# A minibinder against a DUF732 protein from Lysobacter enzymogenes

A tyrosine on a loop, beside a patch of phenylalanines, is the most distinctive feature of this site: its ring offers a surface to pack against and its hydroxyl a hydrogen bond. It belongs to a DUF732 domain-containing protein from Lysobacter enzymogenes, of which the sequence here may be one domain. All structures and outcomes below are computed rather than measured, and real binding may differ.

Target: MNARLRTSIPAFSVVALLASASTLAADSYTLTASHFDFTAQDAVARVSQELVEACERRGDAAGQVTVNQIARDPYVYFAEATIVCHRN

Starting binder, 74 residues: SRPYSNLSPEEKREILEALRRFMREHGIDEDVDIERFSDNSLDLLLEFVERVERGEHTVEDFVDFLRLVDRFEQ

The predicted pose of the binder on its target:
């Protein structure tokens, strides 16, 4: 039943901004985060908002958000997503 | 249905007071500093309390959920 990739409560629930920033002079880069809520839709909305705000705090334009994974726990859904930020 | 925005200071104080009252009423003695939780986590905890009061979850379920939120907020 449980695959090791189907975690219920990942330790990565803390917003770890894994800056996959490319080398200097790149026009775009990605940020990855996770969040939880009582429904999958709300968890996705929450993490998406955080990622958009993260691009904007850096002075950059928020691009596409891609949902990487949704995991379920007895009480909540966790959503992990990645955004493309475009340098201004 | 959960807001993603900031609670007013008054709203936050009211939620914290409701959570503390619930925990005292049920003898919940967890070493958790709920004042450090984000506004969104506090909203989810309050909704969970309401679900317990409606009979949808047990007090033990609330304790499990509180620990989950505490780990998320670390």
């Amino acid at each position: 039943m449980n695959a090791r990739l189907r975690t219920s409560i990942p330790a990565f629930s803390v917003v770890a901004l894994l800056a996959s920033a490319s080398t200097l002079a790149a026009d775009s880069y990605t940020l990855t985060a996770s969040h939880f809520d009582f429904t999958a839709q709300d968890a996705v909305a929450r993490v998406s908002q955080e990622l958009v705000e993260a691009c904007e705090r850096r002075g950059d334009a928020a691009g596409q958000v891609t949902v990487n994974q949704i995991a379920r726990d007895p009480y909540v859904y966790f959503a992990e997503a990645t955004i493309v930020c475009h340098r201004n | 249905s959960r807001p993603y925005s900031n609670l007013s200071p008054e709203e936050k104080r009211e939620i914290l007071e409701a959570l503390r009252r619930f925990m005292r009423e049920h003898g919940i003695d967890e070493d958790v500093d709920i004042e450090r939780f984000s506004d969104n986590s506090l909203d989810l905890l309050l909704e969970f309390v309401e679900r317990v009061e409606r009979g949808e979850h047990t007090v033990e379920d609330f304790v499990d959920f509180l620990r989950l939120v505490d780990r998320f907020e670390q």

The binder lays helices 2 and 3 over the target's Phe36, Phe38, Tyr75, Val76 and Phe78. Its N-terminal loop meets a target helix carrying Asp42, Ala45, Arg46 and Gln49. Each candidate is made from the best design so far and compared with it.

## The aromatic patch and its surroundings

We begin with aspartate in place of binder Phe72, which packs against the target's His35 and Phe36. Predicted engagement of the target wanes, and the mutation is dropped. No reliable pose emerges, but a short, charged side chain is probably a poor substitute for a ring against this largely nonpolar surface.

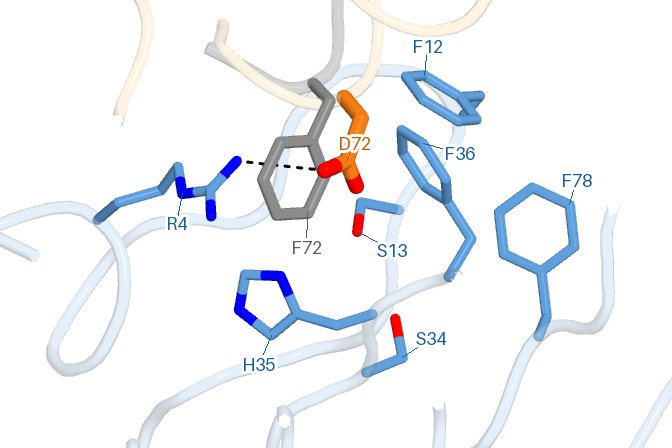
Aspartate (orange) in place of Phe72 (gray), with target residues in blue, including His35, Phe36 and Phe78. These views use one predicted model apiece and draw its polar contacts as dashes; the text goes by what most predictions agree on, which may be fewer bonds.

Next comes tyrosine in place of Phe48, whose ring lies against target Phe38 and Tyr75. With it, the binder is expected to bind worse, so phenylalanine stays. The complex cannot be placed with confidence. Only a hydroxyl has been added, which suggests that this spot lacks either room or a partner for it.

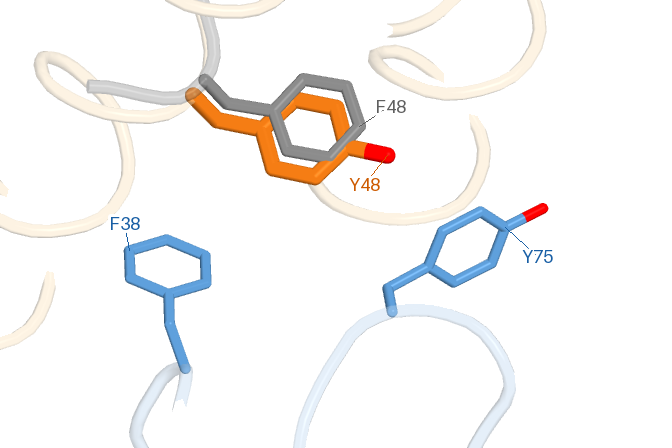
Tyrosine in place of Phe48, with target Phe38 and Tyr75.

One candidate combines histidine in place of Tyr4, aspartate in place of Glu47 and valine in place of His57. Tyr4 hydrogen-bonds to the backbone of target Asp42 and rests on Ala45, Arg46 and Gln49, while Glu47 touches target Phe38 and His57 touches Tyr75. The set is predicted to reduce affinity and is discarded. The pose is uncertain. All three side chains shrink and may cover less of the target, but none can be singled out.

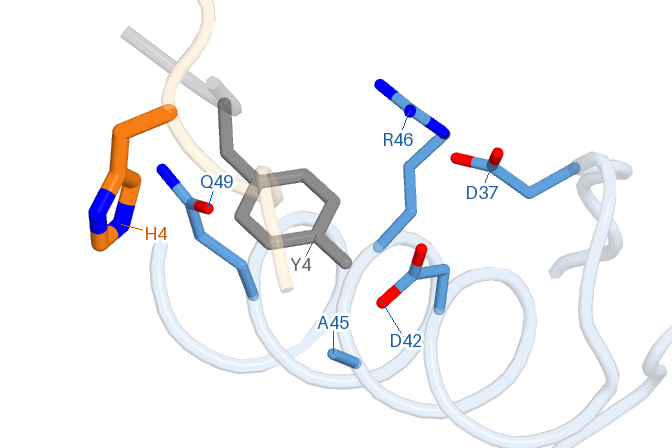
Histidine in place of Tyr4, with target Asp42, Ala45, Arg46 and Gln49.

Now take glutamate in place of Asp64, which sits against target Tyr75. This candidate is modelled to associate about as readily as the best design so far, and is not kept. The pose shifts, Glu64 adds a hydrogen bond to Tyr75, and binder Leu68 reaches target Asp73. The new bond may gain little because water can satisfy the same groups.

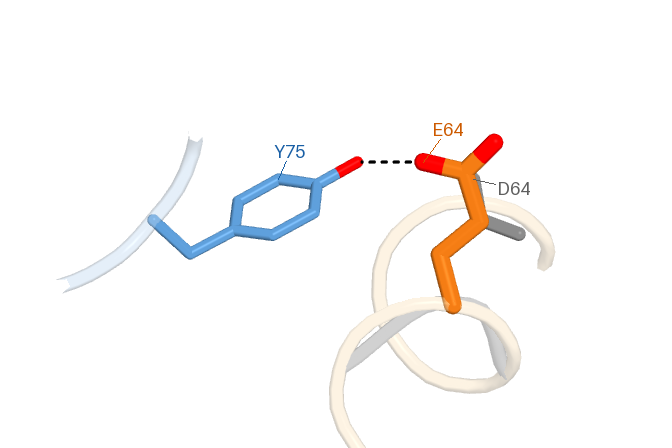
Glutamate in place of Asp64 beside target Tyr75, with the old binder overlaid on the new pose.

With tyrosine in place of Phe72, we return to the ring against target His35 and Phe36. The mutation leaves predicted affinity essentially unaltered, and Phe72 remains. In a shifted pose, the tyrosine keeps Phe36 and trades His35 for target Phe12, while binder Leu68 loses target Phe78. Taken with the aspartate result, this suggests that the position needs a ring and can accommodate a hydroxyl.

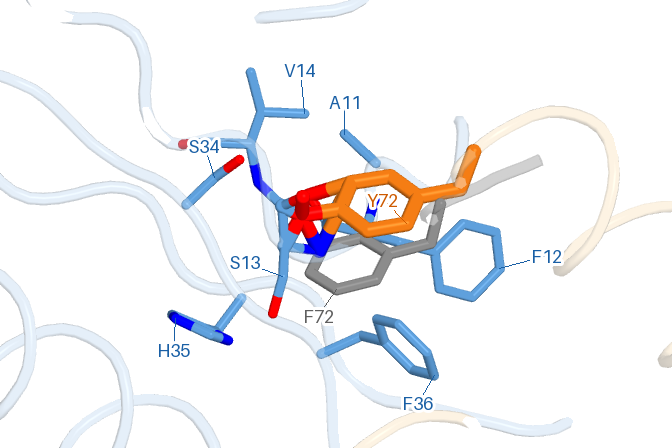
Tyrosine in place of Phe72, with target Phe12, His35 and Phe36.

A turn away, consider threonine in place of Val69, another neighbor of target Phe36. Should it be adopted, the target is expected to be held about equally tightly, so valine stays. The pose moves, but threonine still packs on Phe36, presumably because it has nearly the same branched shape.

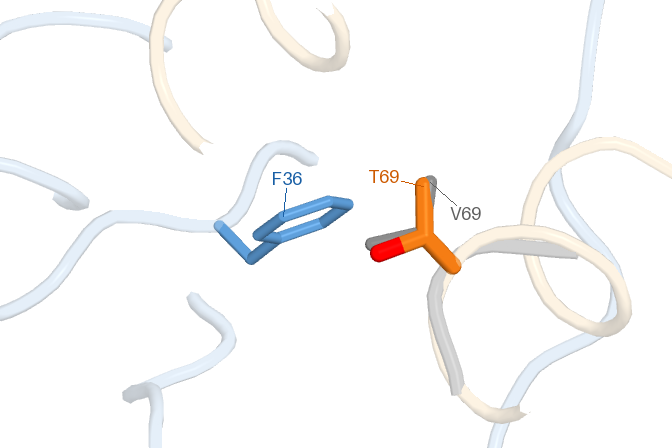
Threonine in place of Val69 beside target Phe36, with the old binder overlaid on the new pose.

## The N-terminal loop and helix 3

The next candidate has histidine in place of Ser1, leucine in place of Val69 and lysine in place of Arg71. Ser1 only grazes target Asp42, Val69 lies on Phe36, and Arg71 has no lasting contact with the target. Computed engagement weakens, and all three are set aside. There is no dependable pose to read. Leucine might crowd Phe36, but the mutations cannot be separated.

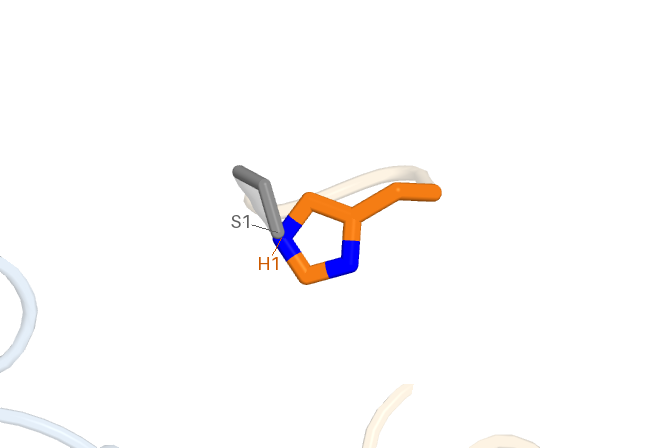
Histidine in place of Ser1, overlaid on the earlier design's pose, with no target residue near enough to draw.

Phenylalanine in place of Tyr4 removes the hydroxyl that bonds to the backbone of target Asp42. The binder is predicted to bind about the same, and tyrosine is retained. The ring still covers target Ala45, Arg46 and Gln49, although the hydrogen bond goes and binder Phe72 loses target His35. That bond appears to be dispensable.

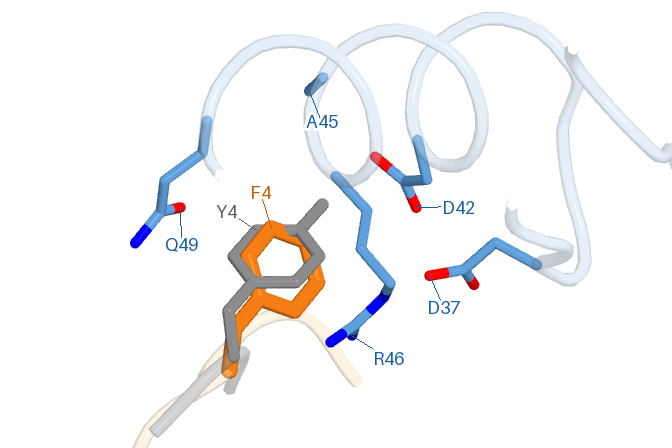
Phenylalanine in place of Tyr4, with target Asp42, Ala45, Arg46 and Gln49 and the old binder overlaid on the new pose.

On helix 3 we have alanine in place of Leu68, which packs against target Val76 and Phe78. The prediction classes this mutation as affinity-reducing, and it goes no further. No convincing pose results. A lone methyl group probably falls short of these nonpolar side chains and leaves a gap.

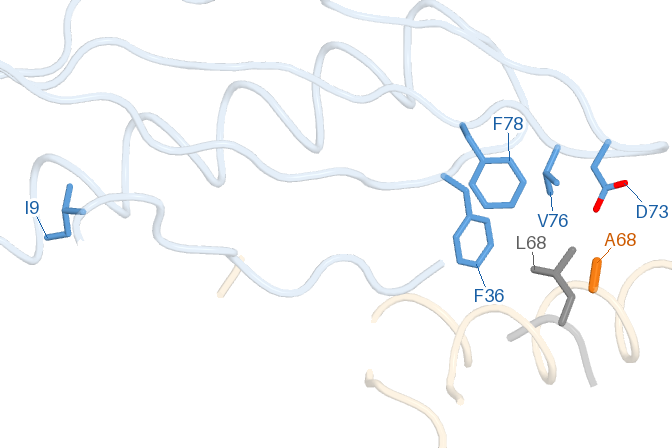
Alanine in place of Leu68, with target Phe36, Val76 and Phe78.

## Around the target's Arg46

Three mutations now arrive together: leucine in place of Pro3, alanine in place of Ser5 and lysine in place of Arg51. Pro3 brushes target Arg46, Ser5 makes no steady contact, and Arg51 lies on target Phe38. This candidate is predicted to associate more readily, and becomes the best design so far with all three mutations.

In the shifted pose, Leu3 packs on target Ala45 and its backbone hydrogen-bonds to Arg46. Ala5 just reaches Arg46, and Lys51 keeps the Phe38 contact. Leucine makes the most visible difference, but this candidate alone cannot assign the credit.

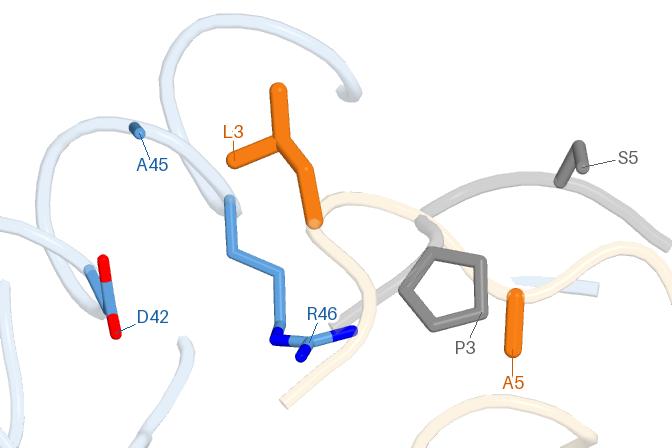
Leucine in place of Pro3 and alanine in place of Ser5, with target Asp42, Ala45 and Arg46 and the old binder overlaid on the new pose.

On helix 2 comes alanine in place of Asn40, which now packs against and hydrogen-bonds to target His35 and Arg46. The mutation increases the binder's predicted affinity and is carried forward. Alanine keeps only the packing on Arg46, and the backbone bond from binder Leu3 to that arginine also disappears. These losses do not explain the gain. Alanine may stabilize the helix, which it suits better than asparagine, or spare the cost of stripping water from an amide.

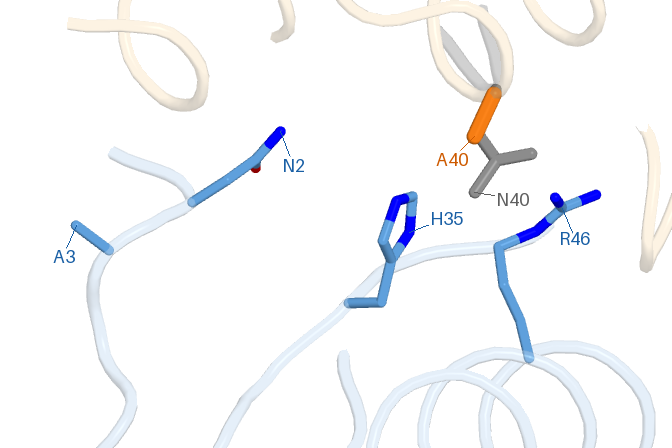
Alanine in place of Asn40, with target His35 and Arg46.

Then there is glutamate in place of Leu3, which rests on target Ala45 and Arg46. Were it adopted, the target is predicted to be held far more weakly, so leucine stays. Glu3 forms no salt bridge with Arg46 and merely skims target Gln49. Binder Tyr4 picks up Arg46 and a backbone bond to Gln49, and Leu44 gains target Asp37, while Leu68 loses target Asp73. The likely cost is the loss of nonpolar cover on the target helix.

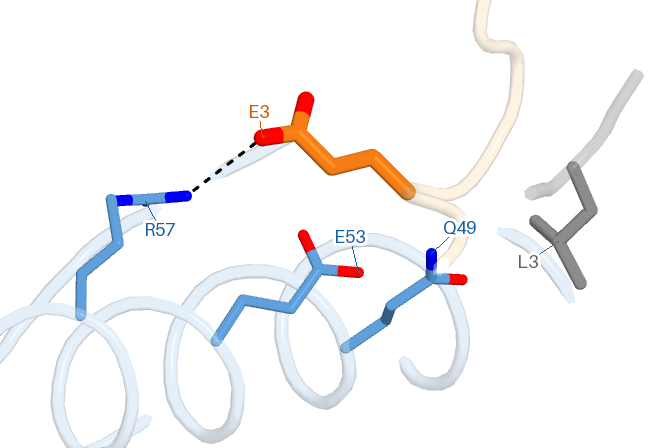
Glutamate in place of Leu3, with target Gln49, Glu53 and Arg57 and the old binder overlaid on the new pose.

## The Tyr75 edge and the Phe78 strand

Glutamate in place of Asp64 is tried again, in a design where the aspartate both packs on and hydrogen-bonds to target Tyr75. Modelled engagement persists largely unchanged, and Asp64 is kept. Glutamate makes the same contacts, so either length of acid seems to serve.

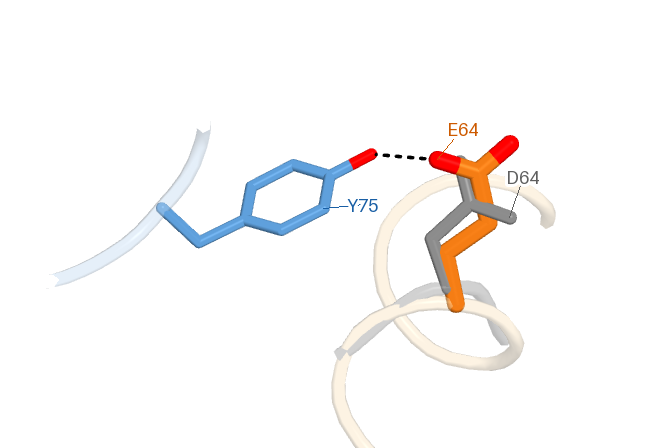
Glutamate in place of Asp64, with target Tyr75.

Another candidate brings asparagine in place of Tyr4, tyrosine in place of Asp61 and asparagine in place of Glu73. Tyr4 now rests on target Gln49, Asp61 packs on and hydrogen-bonds to target Tyr75, and binder Glu73 has no consistent partner on the target. With these in place, the binder is expected to bind much worse, and the set is rejected. No trustworthy pose is found. Replacing a small acid with a bulky ring beside Tyr75 is a plausible cause, though it is not tested alone.

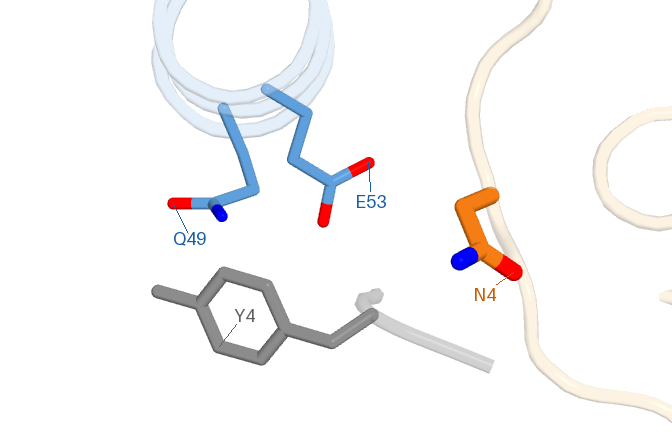
Asparagine in place of Tyr4, overlaid on the earlier design's pose, with target Gln49 and Glu53.

Next is methionine in place of Leu68, which here touches target Asp73, Val76 and Phe78. The mutation is computed to be affinity-enhancing and joins the best design so far. Met68 keeps Phe78 and exchanges the other contacts for target Phe36, while the backbone of binder Ser1 gains a hydrogen bond to target Asp42. A long, flexible, sulfur-bearing side chain often sits well against aromatic rings, and that extra reach would also fit the earlier alanine result.

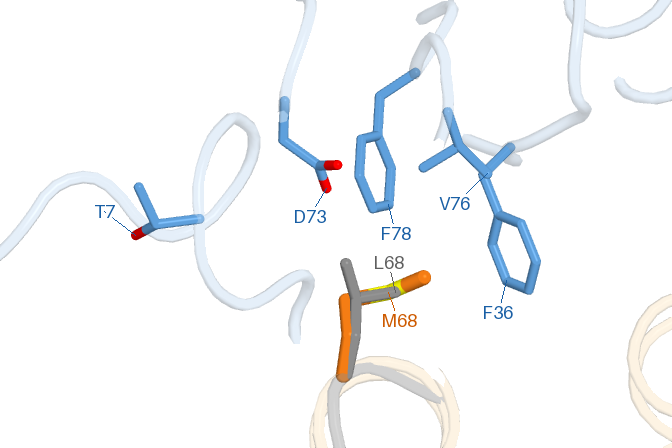
Methionine in place of Leu68, with target Phe36, Asp73, Val76 and Phe78 and the old binder overlaid on the new pose.

The following candidate carries phenylalanine in place of Tyr4, arginine in place of Glu47 and glutamine in place of Met68. The old residues pack on target Gln49, on Phe38, and on Phe36 and Phe78, respectively. It is predicted to associate far less readily than the best design so far, and is abandoned.

The pose shifts, leaving Phe4 in faint contact with target Arg46. Arg47 keeps Phe38 and forms a salt bridge with target Asp37, which binder Leu44 also reaches, but its positive charge comes close to Arg46. Gln68 leaves both rings and only grazes target Asp73, Tyr75 and Val76. Binder Ser1 and Arg2 lose their hydrogen bonds to target Asp37, Asp42 and Arg46. Since Phe4 was tolerated earlier, charge repulsion and the polar glutamine are the likelier causes, in unknown proportion.

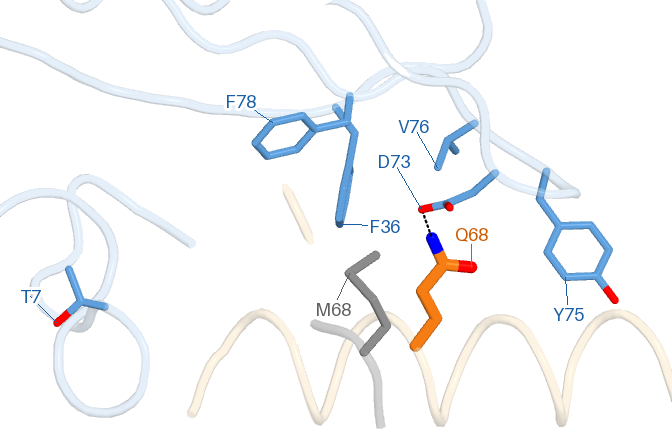
Glutamine in place of Met68, with target Phe36, Asp73, Tyr75, Val76 and Phe78.

## The loop against the target helix

Proline in place of Leu3 restores the starting residue where leucine now covers target Ala45, Arg46 and Gln49. Predicted affinity decreases, and leucine is retained. Proline makes only glancing contact with Arg46. This isolates position 3 and suggests that leucine's nonpolar reach contributed to the gain from the earlier triple mutation.

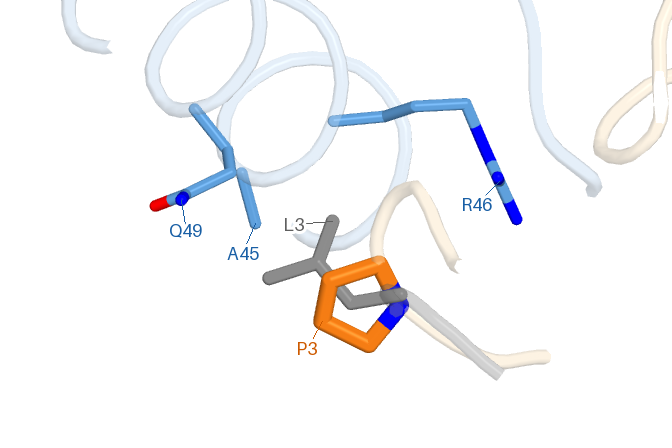
Proline in place of Leu3, with target Ala45, Arg46 and Gln49.

Nearby is arginine in place of Ala5, a residue at the fringe of target Arg46. With this mutation the target is expected to be held about as tightly, and alanine stays. Arg5 finds no stable contact and probably points into solvent, where its charge matters little.

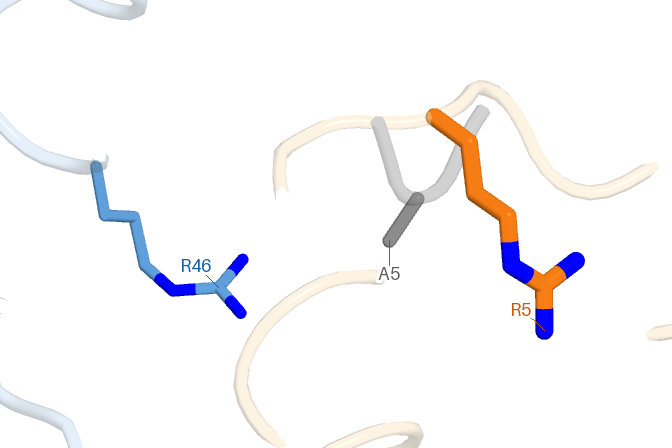
Arginine in place of Ala5, with target Arg46.

We also have proline in place of Tyr4, whose ring leans on target Gln49. Predicted engagement holds roughly steady, and the mutation is not taken up. Pro4 only brushes target Arg46 and Gln49, while the backbone of binder Ser1 gains a hydrogen bond to target Asp37. With Leu3 covering the helix, the ring at position 4 seems to contribute little.

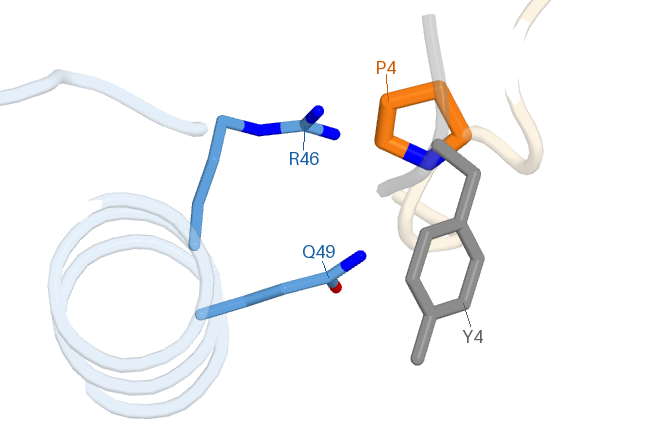
Proline in place of Tyr4, with target Arg46 and Gln49.

## What this target wants

The best design overall carries Leu3, Ala5, Ala40, Lys51 and Met68. It is predicted to bind far better than the starting binder, and its interface is modelled with confidence.

Final binder: SRLYANLSPEEKREILEALRRFMREHGIDEDVDIERFSDASLDLLLEFVEKVERGEHTVEDFVDFLRMVDRFEQ

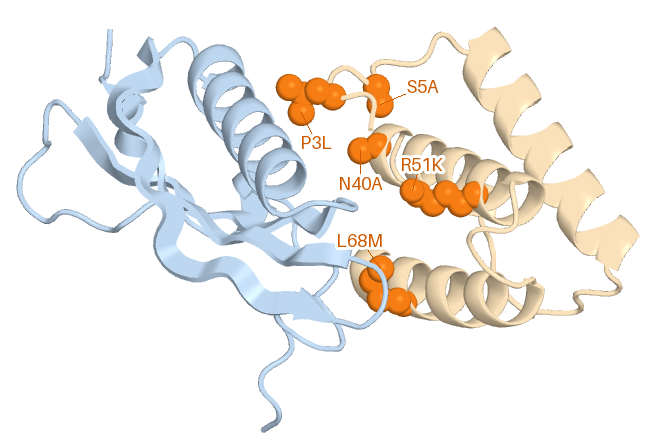
The final complex, with the target in pale blue, the binder in pale orange and side chains that differ from the start as orange spheres.

The predictions favor nonpolar cover over the target's aromatic patch. Binder Leu44, Phe48 and Phe65 meet target Phe38, and Phe65 also spans Phe36, Tyr75 and Val76, although of these three only Phe48 is tested. Position 68 does best with methionine against target Phe36 and Phe78. Position 72 takes either phenylalanine or tyrosine, and position 69 either valine or threonine.

Around target Tyr75, the modelled interface keeps binder His57 and hydrogen-bonding acids at 61 and 64, with either aspartate or glutamate serving at 64. Against the target helix, the predictions favor leucine at binder position 3 and alanine at 40, while positions 4 and 5 are more forgiving.

They disfavor aspartate at binder position 72, a hydroxyl on Phe48, trimming 68 to alanine, and glutamate or proline at 3. Arginine at 47, glutamine at 68 and tyrosine at 61 are also suspect, though each appears only alongside other mutations. Across these candidates, well-fitted nonpolar packing is a better guide to predicted affinity than added hydrogen bonds.